The target was threonylcarbamoyl-AMP synthase from Alteromonadaceae.

Target sequence: MQSFEHAFHHHRCFAYPTEAVFGLGCDPLSETAMMEILRLKSRPVEKGVILIAATFEQLRPFVHIDRLPIEHQQKAFDSWPGPFTWLLPKSALTPTWVSGDSDLVAVRVSNHPLVQKMCQLVGSPMISTSANPASMEPARSSDEVRSYFGSDLLIIEGSLGEQQTPSTIINGLNLETLRA

Starting minibinder sequence: MISEERFKYMEKAYEERKASKDPKQDEDIRDAIKALMLLIKQQYEFLKKNPREGDEPAMLRLLELNGKAEKLLN

Predicted starting complex, target first:
Amino acid sequence: MQSFEHAFHHHRCFAYPTEAVFGLGCDPLSETAMMEILRLKSRPVEKGVILIAATFEQLRPFVHIDRLPIEHQQKAFDSWPGPFTWLLPKSALTPTWVSGDSDLVAVRVSNHPLVQKMCQLVGSPMISTSANPASMEPARSSDEVRSYFGSDLLIIEGSLGEQQTPSTIINGLNLETLRA
Amino acid sequence: MISEERFKYMEKAYEERKASKDPKQDEDIRDAIKALMLLIKQQYEFLKKNPREGDEPAMLRLLELNGKAEKLLN
Repeated sequence: MQSFEHAFHHHRCFAYPTEAVFGLGCDPLSETAMMEILRLKSRPVEKGVILIAATFEQLRPFVHIDRLPIEHQQKAFDSWPGPFTWLLPKSALTPTWVSGDSDLVAVRVSNHPLVQKMCQLVGSPMISTSANPASMEPARSSDEVRSYFGSDLLIIEGSLGEQQTPSTIINGLNLETLRA
Repeated sequence: MISEERFKYMEKAYEERKASKDPKQDEDIRDAIKALMLLIKQQYEFLKKNPREGDEPAMLRLLELNGKAEKLLN
């Protein structure tokens, strides 16, 4: 974990296990680390990525959850920690490389113990996007991450969670499920 | 950690929108400054709860940035 803390604070990206697949992550406020992720993935910045966190309080500066109806807010809080990604109104603090072209930002409070430990150690949410180049399947092991991205990428070793599929995505404004 | 460049960007955006005198833009930028202050507070409390050698300059800077943000809100 010292290598993780060092990478996070020094504008480097890293791979780490999540509930279903390996992800790529960095400090959400680091443009340099985020551009490296986008280069590795060949992903356009317009698509946006997920903020993953240990608690909703870590996400609160990046969102305007209070602009949702109270019942929508409660549904989000009741789903977390868990495999639910919510699209919430972004605050002006949310970098454009996080939200992409959207007025909403995708956020999740993870139940994965290693993700929780990582976010607690740095006191911050992290970027989360699947660990794969464009058009490839997400990596499900450290060996697959190394196969895709080479040996220079820091990989946080650990197990995937129990989830077999990606998180559910829900639009906070209208409660539409965009991905089950 | 919030950067000097990010803070200066927000400060400049606030001054430009305040000069516009559009009430909707004023509300938006005030919300952005409140979000910035929340993040600064969270980063300060994290460093306070997790003391490490050499964090004192960062903690002092966070207090300074919070004070500047408060002045922007009045």

All structures and outcomes described here were predicted computationally, and none was tested by experiment.

The first mutant carried Leu38→Ala in the binder's second helix, where the leucine lay against Arg60 and Pro61 of the target. The result was a predicted loss, and the model could no longer place the binder reliably. Leucine can cover a proline ring and the aliphatic stem of an arginine, and alanine was probably too short to do so. The starting design remained the incumbent.

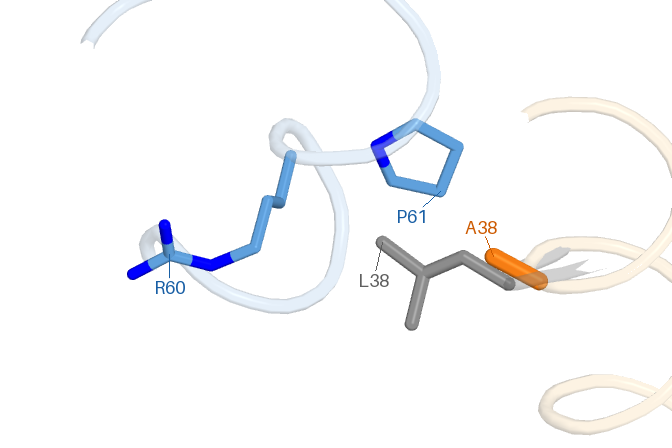
Leu38→Ala is shown beside target Arg60 and Pro61, with the old side chain in gray, the new one in orange and the target's residues in blue. Here and below, any dashes link polar atoms that lie close in one sampled model; the discussion ignores those that don't recur across predictions.

The next mutant combined Asp31→Glu and Ala32→Gly, both in the second helix. The aspartate formed a salt bridge with target Arg67, while the alanine only grazed target Ala92. The modelled interaction got much stronger, and both mutations were carried forward in a new incumbent. Glu31 rested against target His64, and Gly32 lay lightly against target His64, Ala92 and Leu93. The binder's Asp28 took over the bridge to Arg67, and its Ala35 and Leu36 now met Leu93. Removing a methyl group may have let the helix settle closer to this hydrophobic loop residue, although the effects of the two mutations could not be separated.

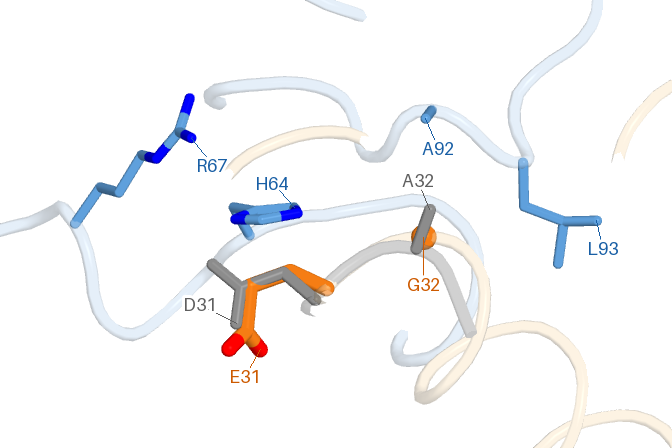
Asp31→Glu and Ala32→Gly are shown with target His64, Arg67, Ala92 and Leu93.

In the first helix, Arg6→Ser replaced a side chain that contacted target Leu29 and Pro95 and hydrogen-bonded to the backbone of target Leu93. This mutant was far less likely to bind, by the model. Serine only brushed Leu29, and the binder's Leu36 lost its hold on Leu93. At this stage the long arginine may have helped steady both helices against the target's loops.

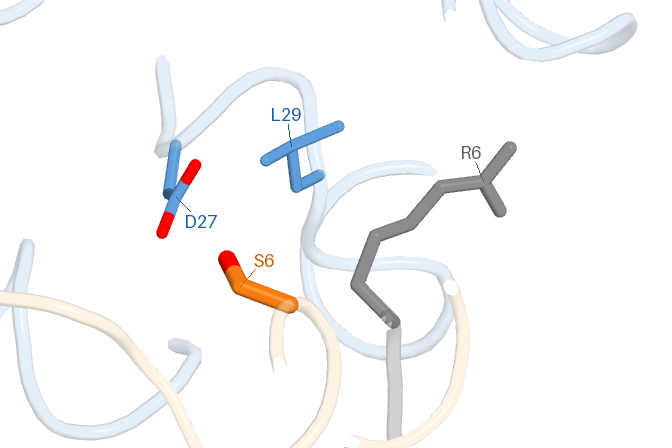
Arg6→Ser is shown with target Asp27 and Leu29, the old binder superimposed on the new pose.

Leu36→Met and Phe46→Val were made together in the second helix. The leucine touched target Leu93, and the phenylalanine lay on target Val122 and Gly123. The pair was predicted to be severely damaging. Met36 still reached Leu93, but Val46 made only a glancing contact with Gly123, and the binder's Gln42 came away from target Pro61. A short, branched side chain at position 46 may have loosened this end of the helix, though the methionine could also have contributed.

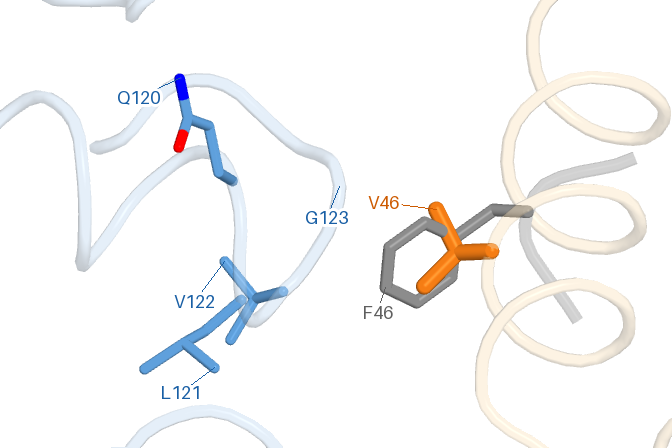
Phe46→Val is shown with target Gln120, Leu121, Val122 and Gly123.

Another mutant paired Glu31→Asp with Phe46→Ala, changing the binder residue that rested on target His64 and the one that covered target Val122 and Gly123. The predicted effect was strongly negative. Asp31 kept the His64 contact and bridged to target Arg67, and the backbone of the binder's Met1 gained a hydrogen bond to target His9. Ala46, however, had no consistent partner. The uncovered patch was a plausible cause, but neither mutation was tested alone.

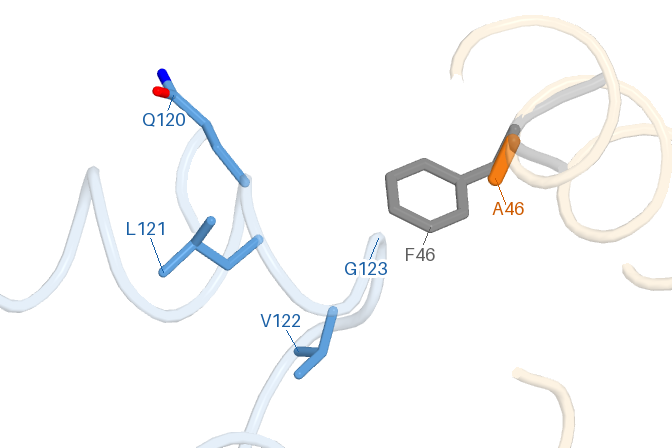
Phe46→Ala is shown with target Gln120, Leu121, Val122 and Gly123.

Arg6→Lys and Phe46→Glu altered both helices at once. The binder's arginine had engaged target Leu29, Pro95 and the Leu93 backbone, and its phenylalanine had engaged target Val122 and Gly123. A large predicted loss followed, with no dependable pose from which to read new contacts. Lysine keeps the charge of arginine but lacks its flat, hydrogen-bonding guanidinium group, while glutamate puts a charge in place of an aromatic ring. Either difference, or the combination, could have mattered.

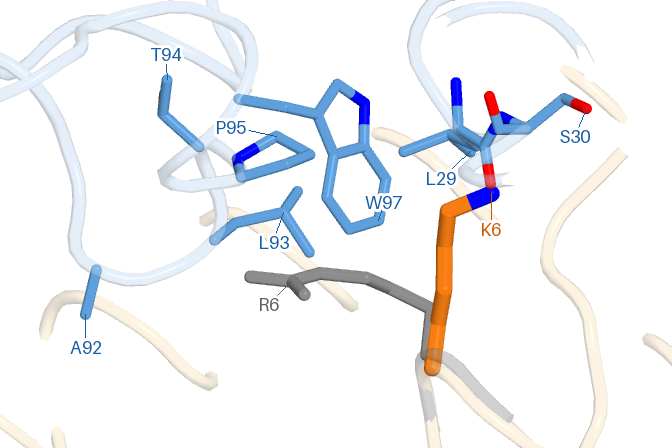
Arg6→Lys is shown with target Leu29, Ser30, Ala92, Leu93, Thr94, Pro95 and Trp97, the mutant superimposed on the earlier design's pose.

Ile29→Met and Leu36→Asp came next, both in the second helix. The isoleucine was only marginally in contact with target Ala92, whereas the leucine sat against target Leu93. The modelled interaction got much weaker, and the binder's position became uncertain. Aspartate was the likelier culprit, since it is a poor helix former and would have put a charge beside a hydrophobic side chain, but a role for Met29 was not excluded.

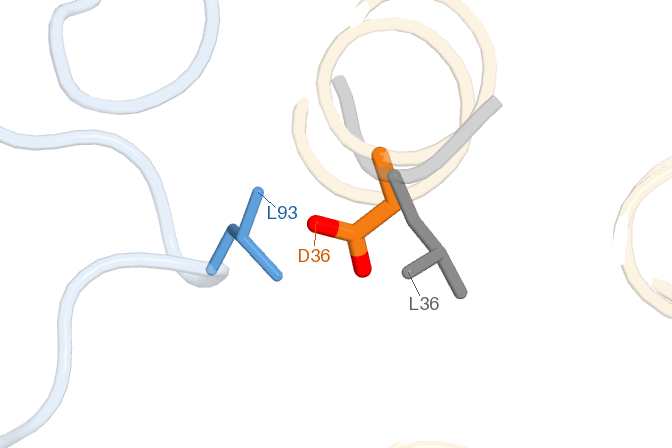
Leu36→Asp is shown with target Leu93, the mutant superimposed on the earlier design's pose.

Arg17→Phe changed a residue in the first helix that had no lasting contact with the target. The mutation was predicted to be advantageous, and it joined Glu31 and Gly32 in the new incumbent. The phenylalanine settled against target Ala92. Its ring probably extended the nonpolar contact around the Ala92–Leu93 loop, using a surface to which a flexible, charged arginine was less suited.

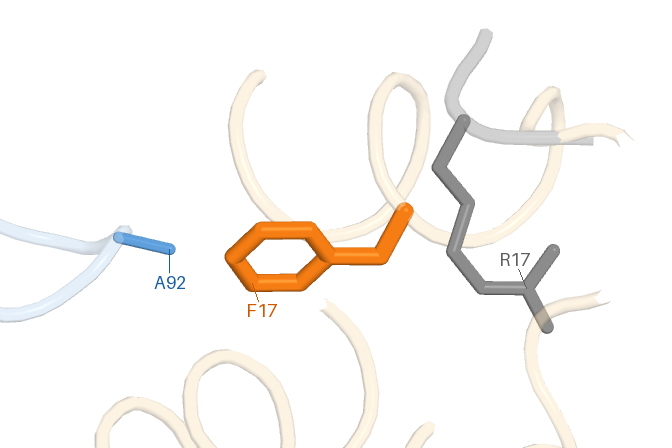
Arg17→Phe is shown with target Ala92, the old binder superimposed on the new pose.

The Gln42→Val mutant lacked a second-helix glutamine that lay on target Pro61 and hydrogen-bonded to the backbone of target Glu57. The model registered essentially no change, so the incumbent stood. Valine merely skimmed target Glu57, Pro61 and Gly123. Elsewhere, the binder's Phe17 gained contact with target Leu93, while its Ala35 left Pro61 and its Leu39 left Leu93. The hydrogen bond was apparently dispensable, perhaps because the repacking compensated for it.

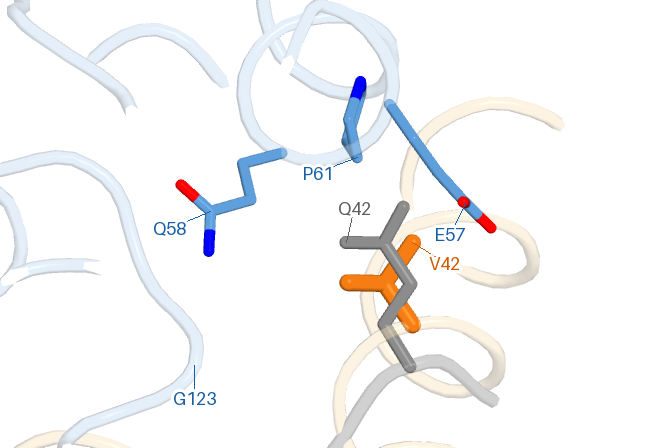
Gln42→Val is shown with target Glu57, Gln58, Pro61 and Gly123.

At the binder's N-terminus, Met1→Ile replaced a residue lying against target His9 and His10. The predicted effect was neutral, and the mutation was not kept. Isoleucine retained only the His9 contact, which suggested that reaching His10 from the end of the chain added little.

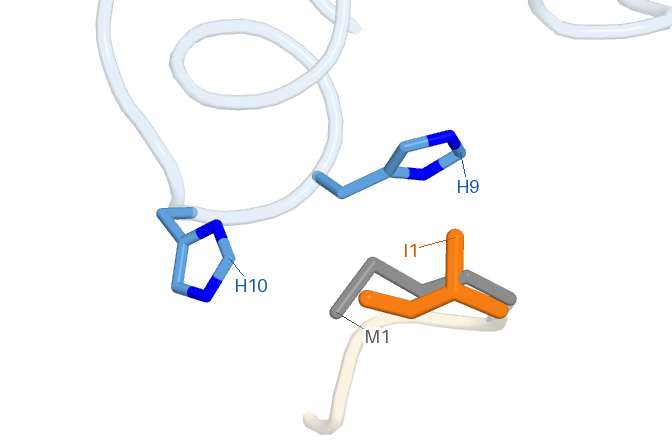
Met1→Ile is shown with target His9 and His10.

Glu31→Ala shortened the binder side chain that rested on target His64. This was predicted to be tolerated, without displacing the incumbent. Alanine scarcely reached the histidine, so neither close packing there nor a negative charge seemed necessary. By inference, the earlier gain may have owed more to Gly32, or to the removal of Asp31, than to the glutamate itself.

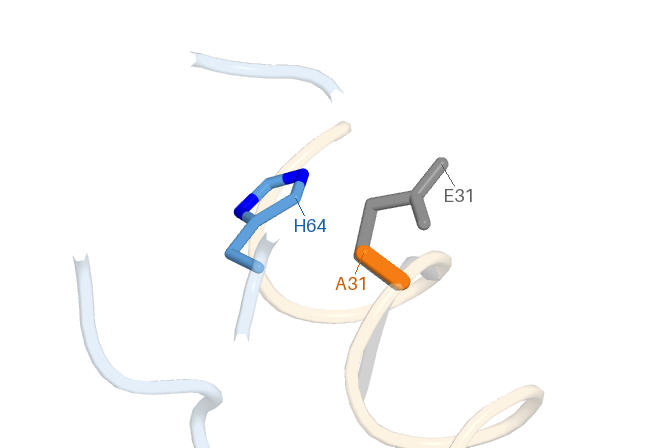
Glu31→Ala is shown with target His64.

Glu5→Val altered a well-connected residue in the first helix. The binder's glutamate touched target His11 and Ser30, and hydrogen-bonded to target Ser30 and Thr32 and to the backbone of target Glu31 and Thr32. The modelled interaction stayed about as strong, and the incumbent was retained. Valine kept the packing on His11 and Ser30 but none of the hydrogen bonds. The binder's Arg6 gained packing on target Asp27, and its Ser3 lost contact with target His9. Hydrogen bonds at a protein surface compete with water, which may explain why these were worth little.

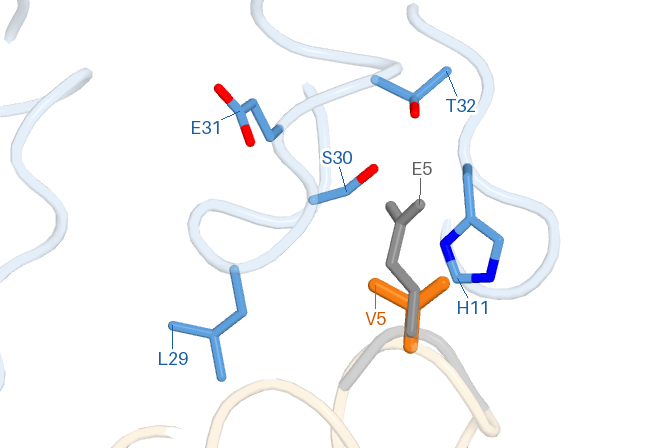
The binder's Glu5→Val is shown with target His11, Leu29, Ser30, Glu31 and Thr32.

Phe46→Glu was then made by itself, in an incumbent whose phenylalanine covered target Leu121, Val122 and Gly123. The mutant was about as likely to bind, by the model, and was not adopted. Glu46 touched only Gly123, while the binder's Glu31 gained packing on target Ser91 and a hydrogen bond to the backbone of target Ala92. An aromatic ring at position 46 was therefore not essential here. The earlier losses involving this position may have come from the accompanying mutations, or the position may have mattered more before Phe17 was present.

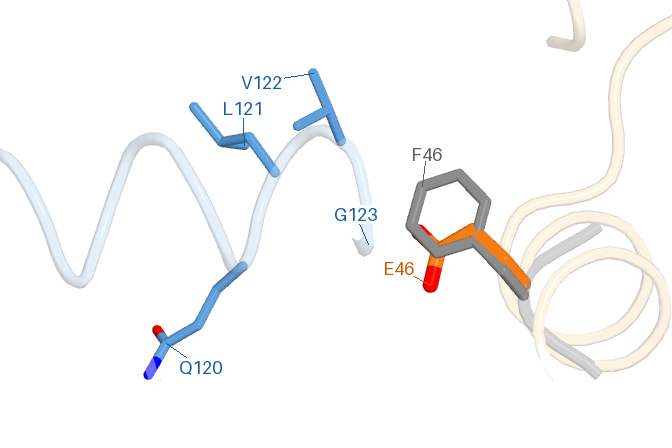
Phe46→Glu is shown with target Gln120, Leu121, Val122 and Gly123.

Ala35→Ser added a hydroxyl group to a second-helix residue that touched target Pro61 and Leu93. Neither a gain nor a loss was predicted, and the incumbent kept its alanine. Serine held on to Leu93 but not Pro61, and the binder's Glu31 formed a salt bridge with target Arg67. Serine was presumably small enough to fit, and the new bridge may have offset the lost packing.

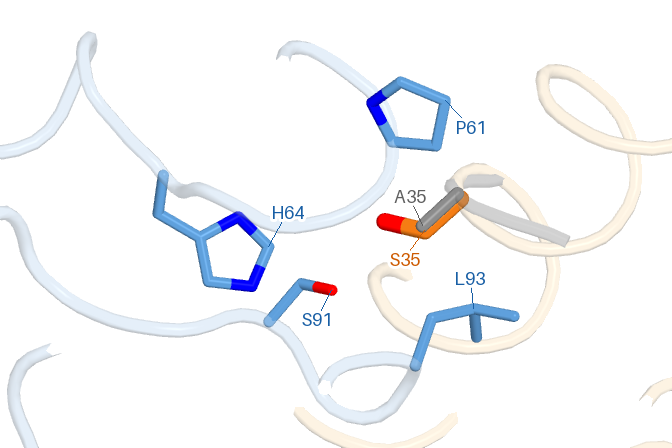
Ala35→Ser is shown with target Pro61, His64, Ser91 and Leu93.

Arg6→Ala was combined with Phe46→Met. In this incumbent the arginine formed a salt bridge with target Asp27, lay against target Leu29 and hydrogen-bonded to target Ser124, while the phenylalanine covered target Leu121, Val122 and Gly123. The pair was predicted to be tolerated, though not carried forward. Ala6 kept the Leu29 contact, and the long, nonpolar Met46 preserved those of the phenylalanine. The binder's Glu5 added packing on target Thr32 and a backbone hydrogen bond to target His11, and its Glu31 reached target Ser91. The contacts did not fully explain the contrast with Arg6→Ser. Alanine favors a helix more than serine does, and Phe17 or Met46 may have made the arginine less necessary.

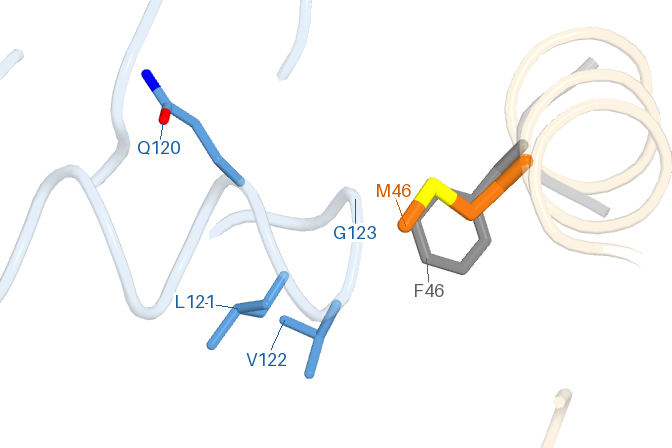
Phe46→Met is shown with target Gln120, Leu121, Val122 and Gly123.

Arg6→Glu and Leu36→Pro replaced the binder arginine that engaged target Asp27, Leu29 and Ser124 and the binder leucine that met target Leu93. The predicted loss was large, and the model found no trustworthy arrangement of the complex. Glutamate would have faced a like charge in Asp27, and proline, lacking a backbone amide hydrogen, could have disrupted the second helix. Either might have been enough.

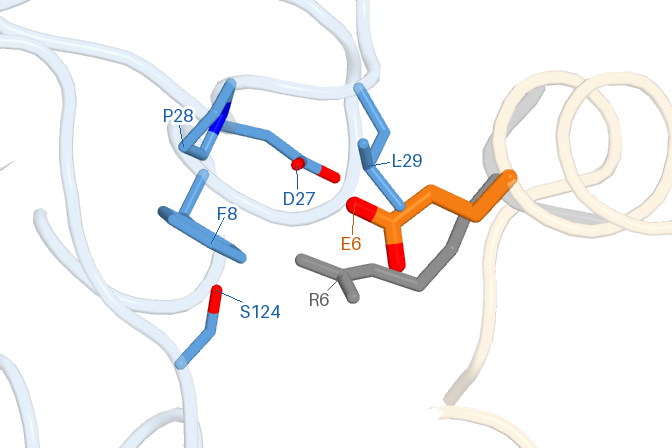
Arg6→Glu is shown with target Phe8, Asp27, Pro28, Leu29 and Ser124, the mutant superimposed on the earlier design's pose.

The best design overall was thus the incumbent carrying Arg17→Phe, Asp31→Glu and Ala32→Gly. Its modelled interaction was much stronger than that of the starting design, and its interface was predicted with confidence.

Final sequence: MISEERFKYMEKAYEEFKASKDPKQDEDIREGIKALMLLIKQQYEFLKKNPREGDEPAMLRLLELNGKAEKLLN

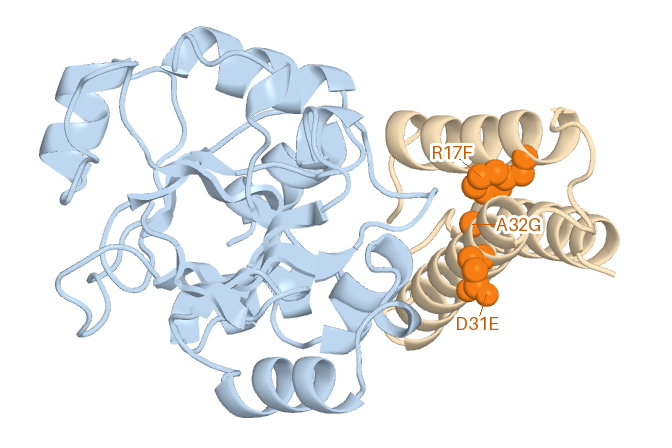
The whole final complex is shown with the target in pale blue, the binder in pale orange and the side chains that differ from the start as orange spheres.

Taken together, the predictions favored a binder that laid nonpolar side chains over target Pro61 and the Ala92–Leu93 loop. The clearest evidence was for Leu38 against target Arg60 and Pro61 and for Phe17 against target Ala92. Small residues at binder positions 32 and 35 and a leucine at 36 appeared to suit the approach to Leu93. The binder's Leu39 also covered target Pro61, Phe62 and Leu93, and its Tyr9 met target Leu29, Leu93, Pro95 and Trp97. Neither was mutated, nor were its Asp28 and Arg52, which bridged to target Arg67 and Glu5 respectively, so their importance was inferred from contacts alone.

The model was permissive at binder positions 1, 5, 31 and 42, where the native contacts could be trimmed with little predicted effect. Positions 6 and 46 seemed to depend on context. Arginine and phenylalanine were the safest choices there, although alanine at 6 with methionine at 46, or glutamate at 46 alone, was tolerated once Phe17 was present. The predictions argued against alanine at 38 and serine at 6. On the less certain evidence of double mutants, they also disfavored aspartate or proline at 36, lysine or glutamate at 6, and valine or alanine at 46.